# Varying a minibinder against acylphosphatase

The target was an acylphosphatase from Gammaproteobacteria.

Target sequence: MTQICQKVIVKGMVQGVGFRYHTCHEGLKLGLTGYAKNLYDGSVEVVACGDKGRVEALCEWLTQGPRTATVDSVTEEPCEQNTMYSGFEIR

Starting binder sequence: MSEEERERKRREFEENRREFVEVMGELTEDVIEKRRNGTLTDRDISIYLRLFLAFVKDFEEIANQ

Predicted starting complex, target first:
């Protein structure tokens, strides 16, 4: 079992359209921890930690998002691997 | 707290409330359908409850800022 943390920045029409809540739902279904947070520039920052394959599955889902959102891009960014999250949060 | 900060908090509360109602409504309908057709599992219920708790935790943190 390989445990990883991945941070991605999701750009598009992704705030105010249920994106964070749907992301939290997907993360919980995959058994992941982390968060989805609204950023000031209109993007959403997602951190997902857990099994590498399941983190990758969440990141693939984020490229489409819920039907209420329009995802323009998902960009990977450096993430601290020693950060612990107790659940999947909405921020 | 500045006026801009207070207004941002109000928009966050409204956004969270709208997202909660929309998403939880969809999940509730799904749970009802699964119960009706006999496919509802304990895992389905657990995920539903955990998602509800995630929203409550976020709402409490915004309210306490």
């Amino acid at each position: 079992m390989t445990q990883i943390c991945q941070k991605v920045i999701v750009k598009g029409m992704v705030q105010g359209v249920g994106f964070r809540y749907h992301t939290c739902h997907e993360g919980l279904k995959l058994g992941l921890t982390g968060y989805a947070k609204n950023l000031y520039d209109g993007s959403v920052e997602v951190v997902a930690c857990g099994d590498k394959g399941r983190v990758e599955a969440l990141c693939e889902w984020l490229t489409q998002g819920p039907r209420t959102a329009t995802v323009d891009s998902v960009t990977e960014e450096p993430c601290e691997q020693n950060t612990m999250y107790s659940g999947f949060e909405i921020r | 707290m500045s006026e801009e900060e207070r207004e941002r908090k109000r928009r966050e509360f409204e956004e969270n409330r709208r997202e909660f109602v929309e998403v939880m409504g969809e999940l509730t309908e799904d749970v009802i359908e699964k119960r009706r057709n006999g496919t509802l599992t304990d895992r389905d219920i657990s995920i539903y409850l955990r998602l509800f708790l995630a929203f409550v935790k976020d709402f409490e943190e915004i309210a306490n800022q």

All structures and binding changes described here were predicted by computation, not observed in experiments.

## Round 1: R8H

Replacing R8 in the binder's first helix with histidine left predicted binding about the same. The arginine had rested against target Y40, whereas histidine found no lasting partner, and a salt bridge between binder K57 and target E89 also disappeared. Neither contact seemed essential, and the starting design remained the template for the next replacement.

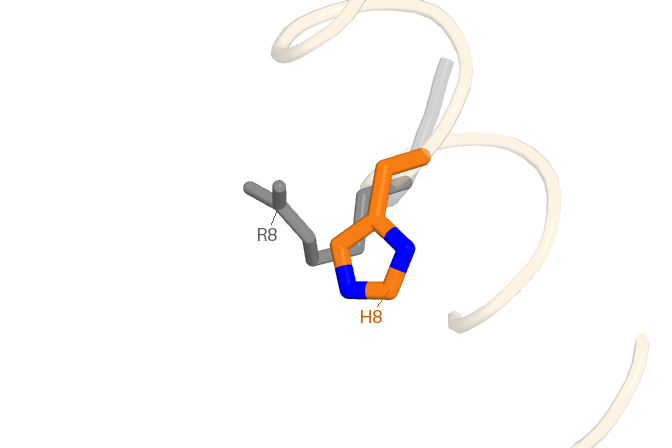
R8H with the old binder overlaid on the new pose, the old side chain gray and the new one orange; target residues, blue in other close-ups, are too distant to appear. Here and below, any dashes link polar atoms that lie close in one sampled model; the text follows the consensus of the predictions, so the two can differ.

## Round 2: D58E

Predicted binding became stronger with D58E, in the second helix. Aspartate had only leaned on target I90. Glutamate kept that contact, formed a salt bridge with target R20, and both packed against and hydrogen bonded to target Y21. One extra methylene group probably let the same negative charge reach these partners. This variant became the template.

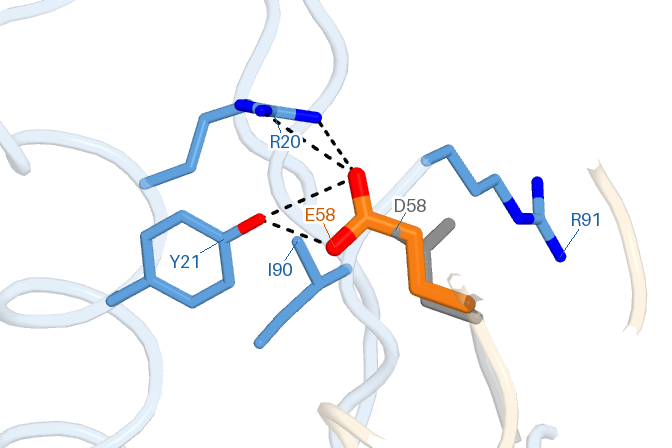
D58E beside target R20, Y21, I90 and R91.

## Round 3: E5Q

E5Q made no appreciable difference to predicted binding and was not kept. Neither glutamate nor glutamine held a contact with the target from this spot early in the first helix, so removing the charge apparently disturbed little.

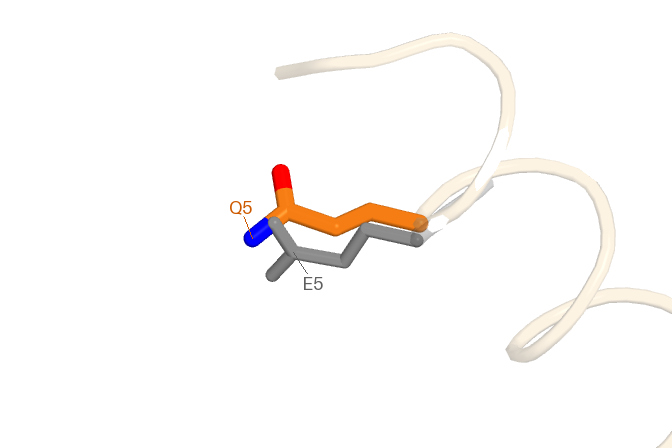
E5Q, with no target residue near enough to show.

## Round 4: V23I

With V23I, in the first helix, predicted binding was weaker. Both side chains lay against target Y21, but the surroundings changed. Binder E19 lost its hydrogen bond to the backbone of target V17 and its contact with Y21, and binder E58 lost its hydrogen bond to that tyrosine. Although binder L51 gained contacts with target Y21 and L28, the added methyl group may have crowded a close fit. The template kept valine.

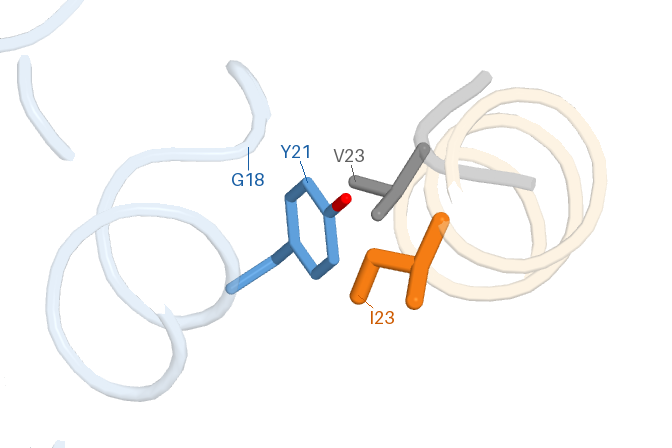
V23I next to target G18 and Y21.

## Round 5: R50P

Putting proline in place of R50 made predicted binding far weaker, and the replacement was dropped. Arginine had lain against target L28, but the variant could not be placed reliably on the target, leaving no contacts to compare. Proline lacks the backbone hydrogen that a helix needs for its internal bonding, so it likely disrupted the second helix.

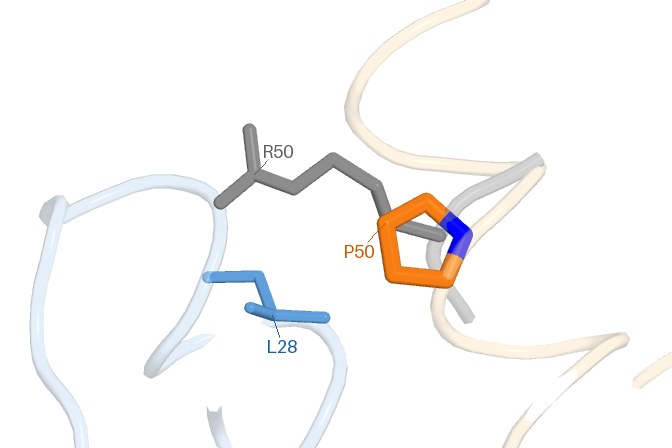
R50P with target L28.

## Round 6: R43K

Predicted binding held steady with R43K, near the start of the second helix. Arginine had donated a hydrogen bond to the backbone of target K29, which lysine only grazed. That bond appeared to contribute little, and the template stayed as it was.

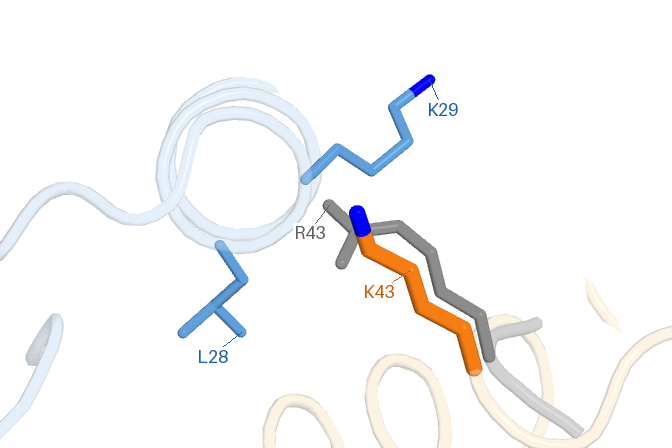
R43K alongside target L28 and K29.

## Round 7: R8I

The R8I variant roughly matched the template in predicted binding and was set aside. In this template, binder R8 had no persistent contact with the target, and isoleucine made none either. A hydrophobic side chain seemed to offer no advantage here.

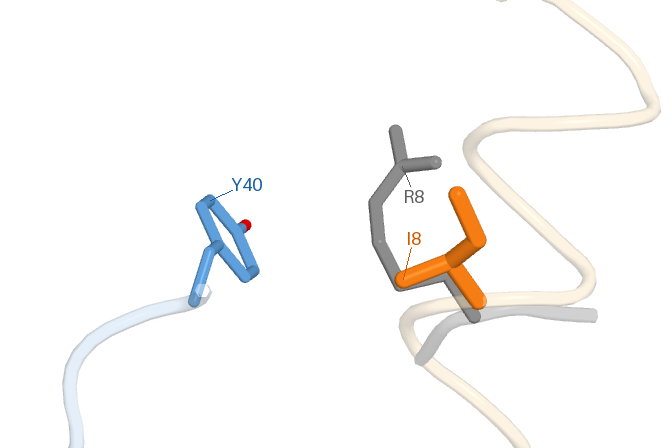
R8I with target Y40.

## Round 8: L51V

L51V, in the second helix, gave stronger predicted binding. Leucine had touched target C24 and H25, while the shorter valine reached only H25. On the first helix, binder E22 gained a hydrogen bond to target H22 and a contact with target T68, and binder V23 settled against target G18. In exchange, binder E19 lost contact with target Y21, and the hydrogen bonds from binder E26 to target H22 and from binder E58 to target Y21 disappeared.

A smaller hydrophobic residue may have let the helices sit more comfortably on the target. L51V joined D58E in the template.

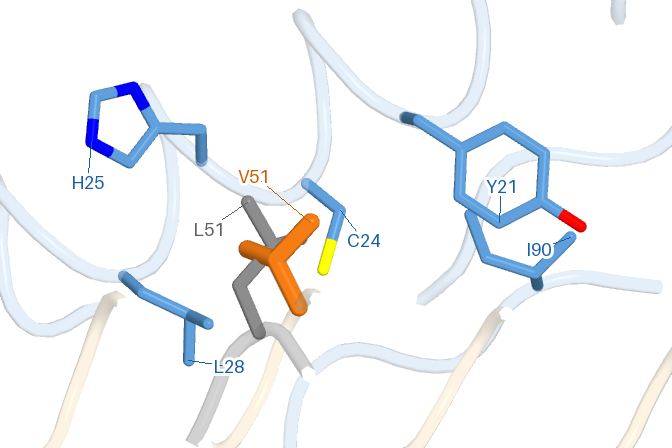
L51V among target Y21, C24, H25, L28 and I90.

## Round 9: R50Q

Glutamine in place of R50 left predicted binding essentially unchanged. It rested on target L28 as arginine had, suggesting that the positive charge was dispensable and that proline's problem had been its backbone. The template retained arginine.

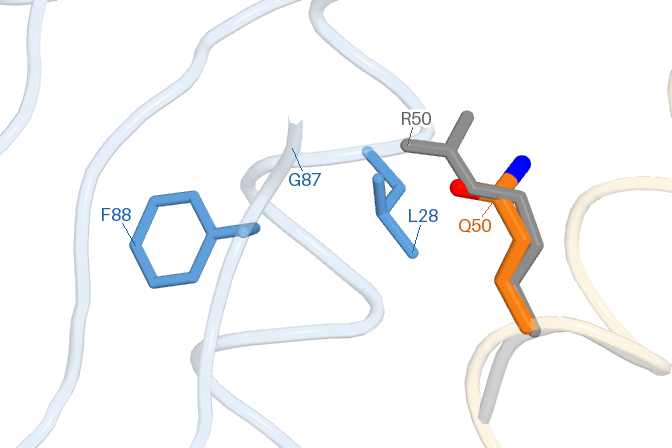
R50Q near target L28, G87 and F88.

## Round 10: I47D

Predicted binding weakened with I47D, in the second helix, so isoleucine stayed. It had spanned target L28 and K29, whereas aspartate met only L28, and binder R43 lost its hydrogen bond to the K29 backbone. An acid might look attractive near a lysine, but no salt bridge formed. Leucine and the hydrocarbon stem of lysine probably made a surface better suited to a nonpolar partner.

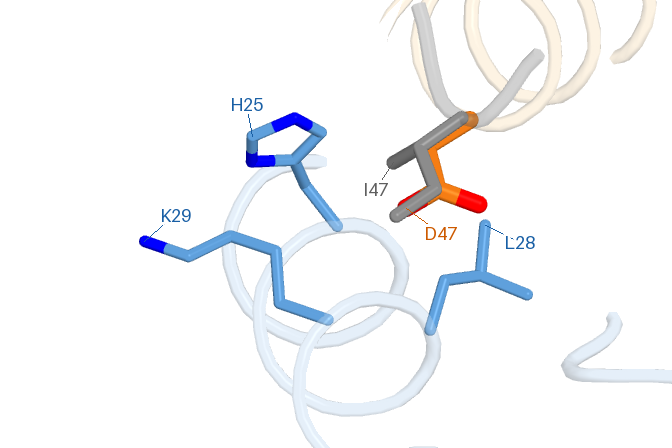
I47D beside target H25, L28 and K29.

## Round 11: R43E

Reversing a charge with R43E had little effect on predicted binding. Arginine's hydrogen bonds to the backbone of target L28 and K29 vanished, and glutamate made no stable contact, while binder E19 regained its contact with target Y21. Together with R43K, this pointed to a tolerant position. The replacement was not carried forward.

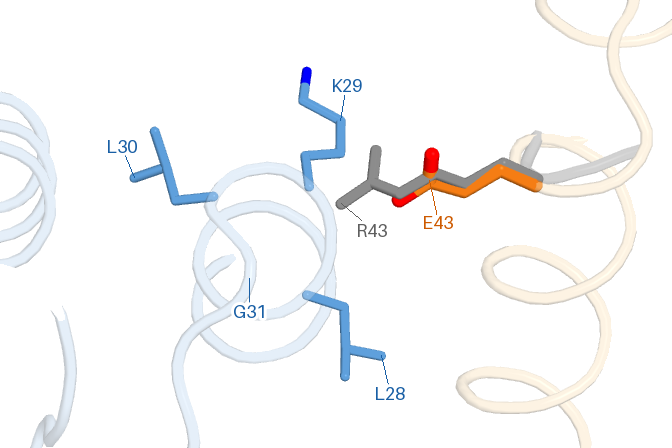
R43E with target L28, K29, L30 and G31.

## Round 12: L27G

Far weaker predicted binding followed L27G, in the first helix, and the template kept leucine. That side chain had pressed against target H25, and without it no dependable binding arrangement emerged. Glycine both removes hydrophobic surface and makes a helix more flexible, and either effect could have been responsible.

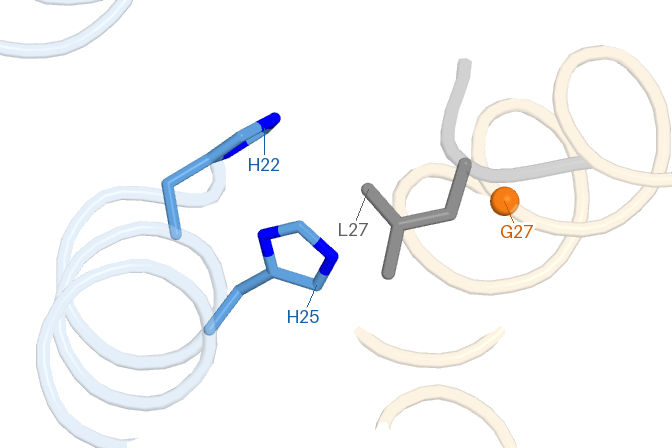
L27G near target H22 and H25.

## Round 13: V23H

V23H weakened predicted binding and was discarded. Valine had fitted against target G18, Y21 and H22. Histidine kept the latter two contacts and hydrogen bonded to Y21, but the binder shifted. Binder E19 left target G16 and lost its hydrogen bonds to the backbone of target V17 and G18, instead forming a salt bridge with target R67 and touching target T68. Binder F20 now met target G18.

As with isoleucine, a larger residue at position 23 seemed to pull E19 off the target loop, and the new contacts did not compensate.

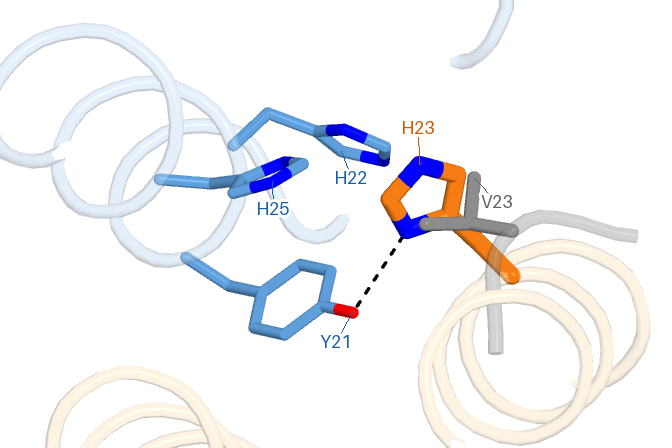
V23H with target Y21, H22 and H25, the old binder overlaid on the new pose.

## Round 14: E61R

Predicted binding was far stronger with E61R, near the end of the second helix. Neither residue made a sustained contact with the target, although binder E19 and E58 both gained packing against target Y21. The contacts did not explain so large a change. Arginine might have eased repulsion with binder E58, one helical turn away, but that remained a guess. The template now carried D58E+L51V+E61R.

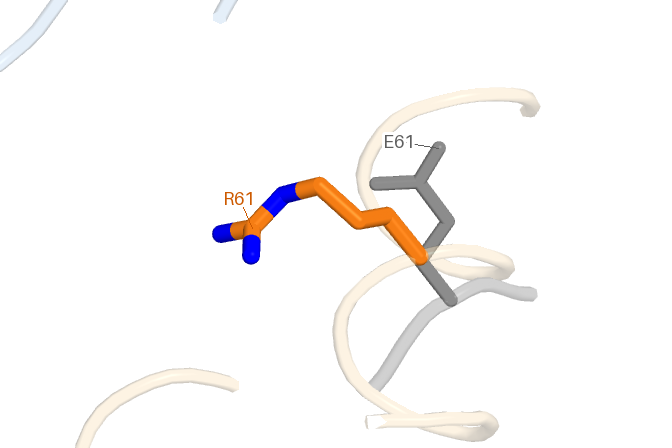
E61R, with no target residue close enough to appear.

## Round 15: F55L

Exchanging F55 in the second helix for leucine led to weaker predicted binding. Leucine preserved the contact with target Y21 and added one with target I90. Elsewhere, binder E19 gained a salt bridge with target R20, binder E26 a hydrogen bond to target H22, and binder V51 a contact with Y21.

However, binder E15 left target G16, and Y21 lost its hydrogen bond with binder N16 and its packing with binder E19. The aromatic ring may have supported a better arrangement around the tyrosine. Phenylalanine was retained.

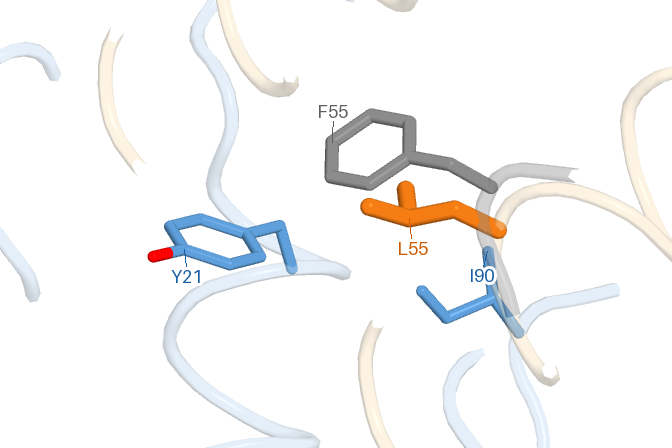
F55L beside target Y21 and I90.

## Round 16: E26R

E26R, in the first helix, made predicted binding weaker and was not adopted. Both side chains only brushed target H22, so the contacts offered no clear explanation. The same charge reversal had helped at position 61, showing how much its effect depended on location.

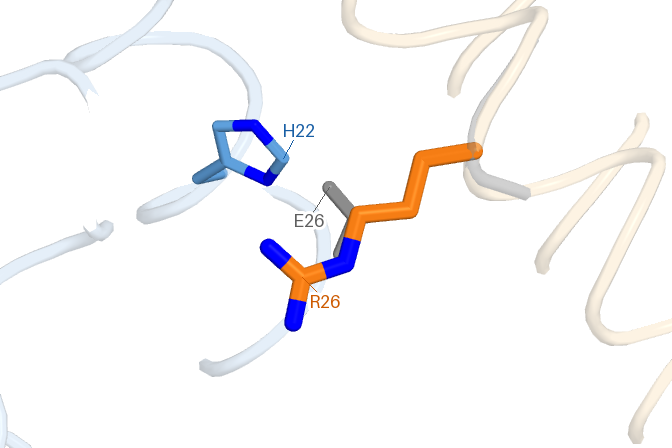
E26R with target H22.

## What the predictions favored

The best design carried D58E+L51V+E61R, and its predicted binding was far stronger than that of the starting binder, with a confidently modelled interface.

Final binder sequence: MSEEERERKRREFEENRREFVEVMGELTEDVIEKRRNGTLTDRDISIYLRVFLAFVKEFERIANQ

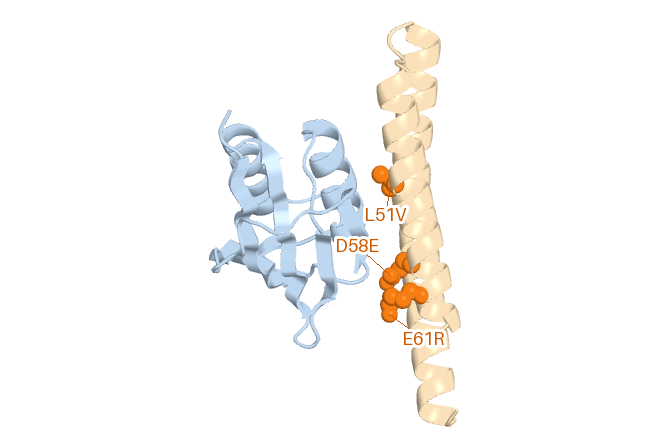
The final complex, with the target pale blue, the binder pale orange and the side chains that differ from the start as orange spheres.

The predictions favored a hydrophobic face against the target helix bearing Y21, H22, H25, L28 and K29. On the binder, that meant compact valines at 23 and 51, leucine at 27, isoleucine at 47 and an aromatic phenylalanine at 55. Polar contacts bordered this face: binder E19 held the backbone of target V17 and G18, binder N16 and E22 hydrogen bonded to target Y21 and H22 respectively, and glutamate at binder position 58 reached target R20. Arginine was strongly preferred to glutamate at binder position 61 despite having no steady target partner, while positions 5, 8 and 43 tolerated every replacement tried.

The changes to avoid in the binder, by these predictions, were extra bulk at 23, aspartate at 47, leucine at 55, arginine at 26 and, above all, glycine at 27 or proline at 50.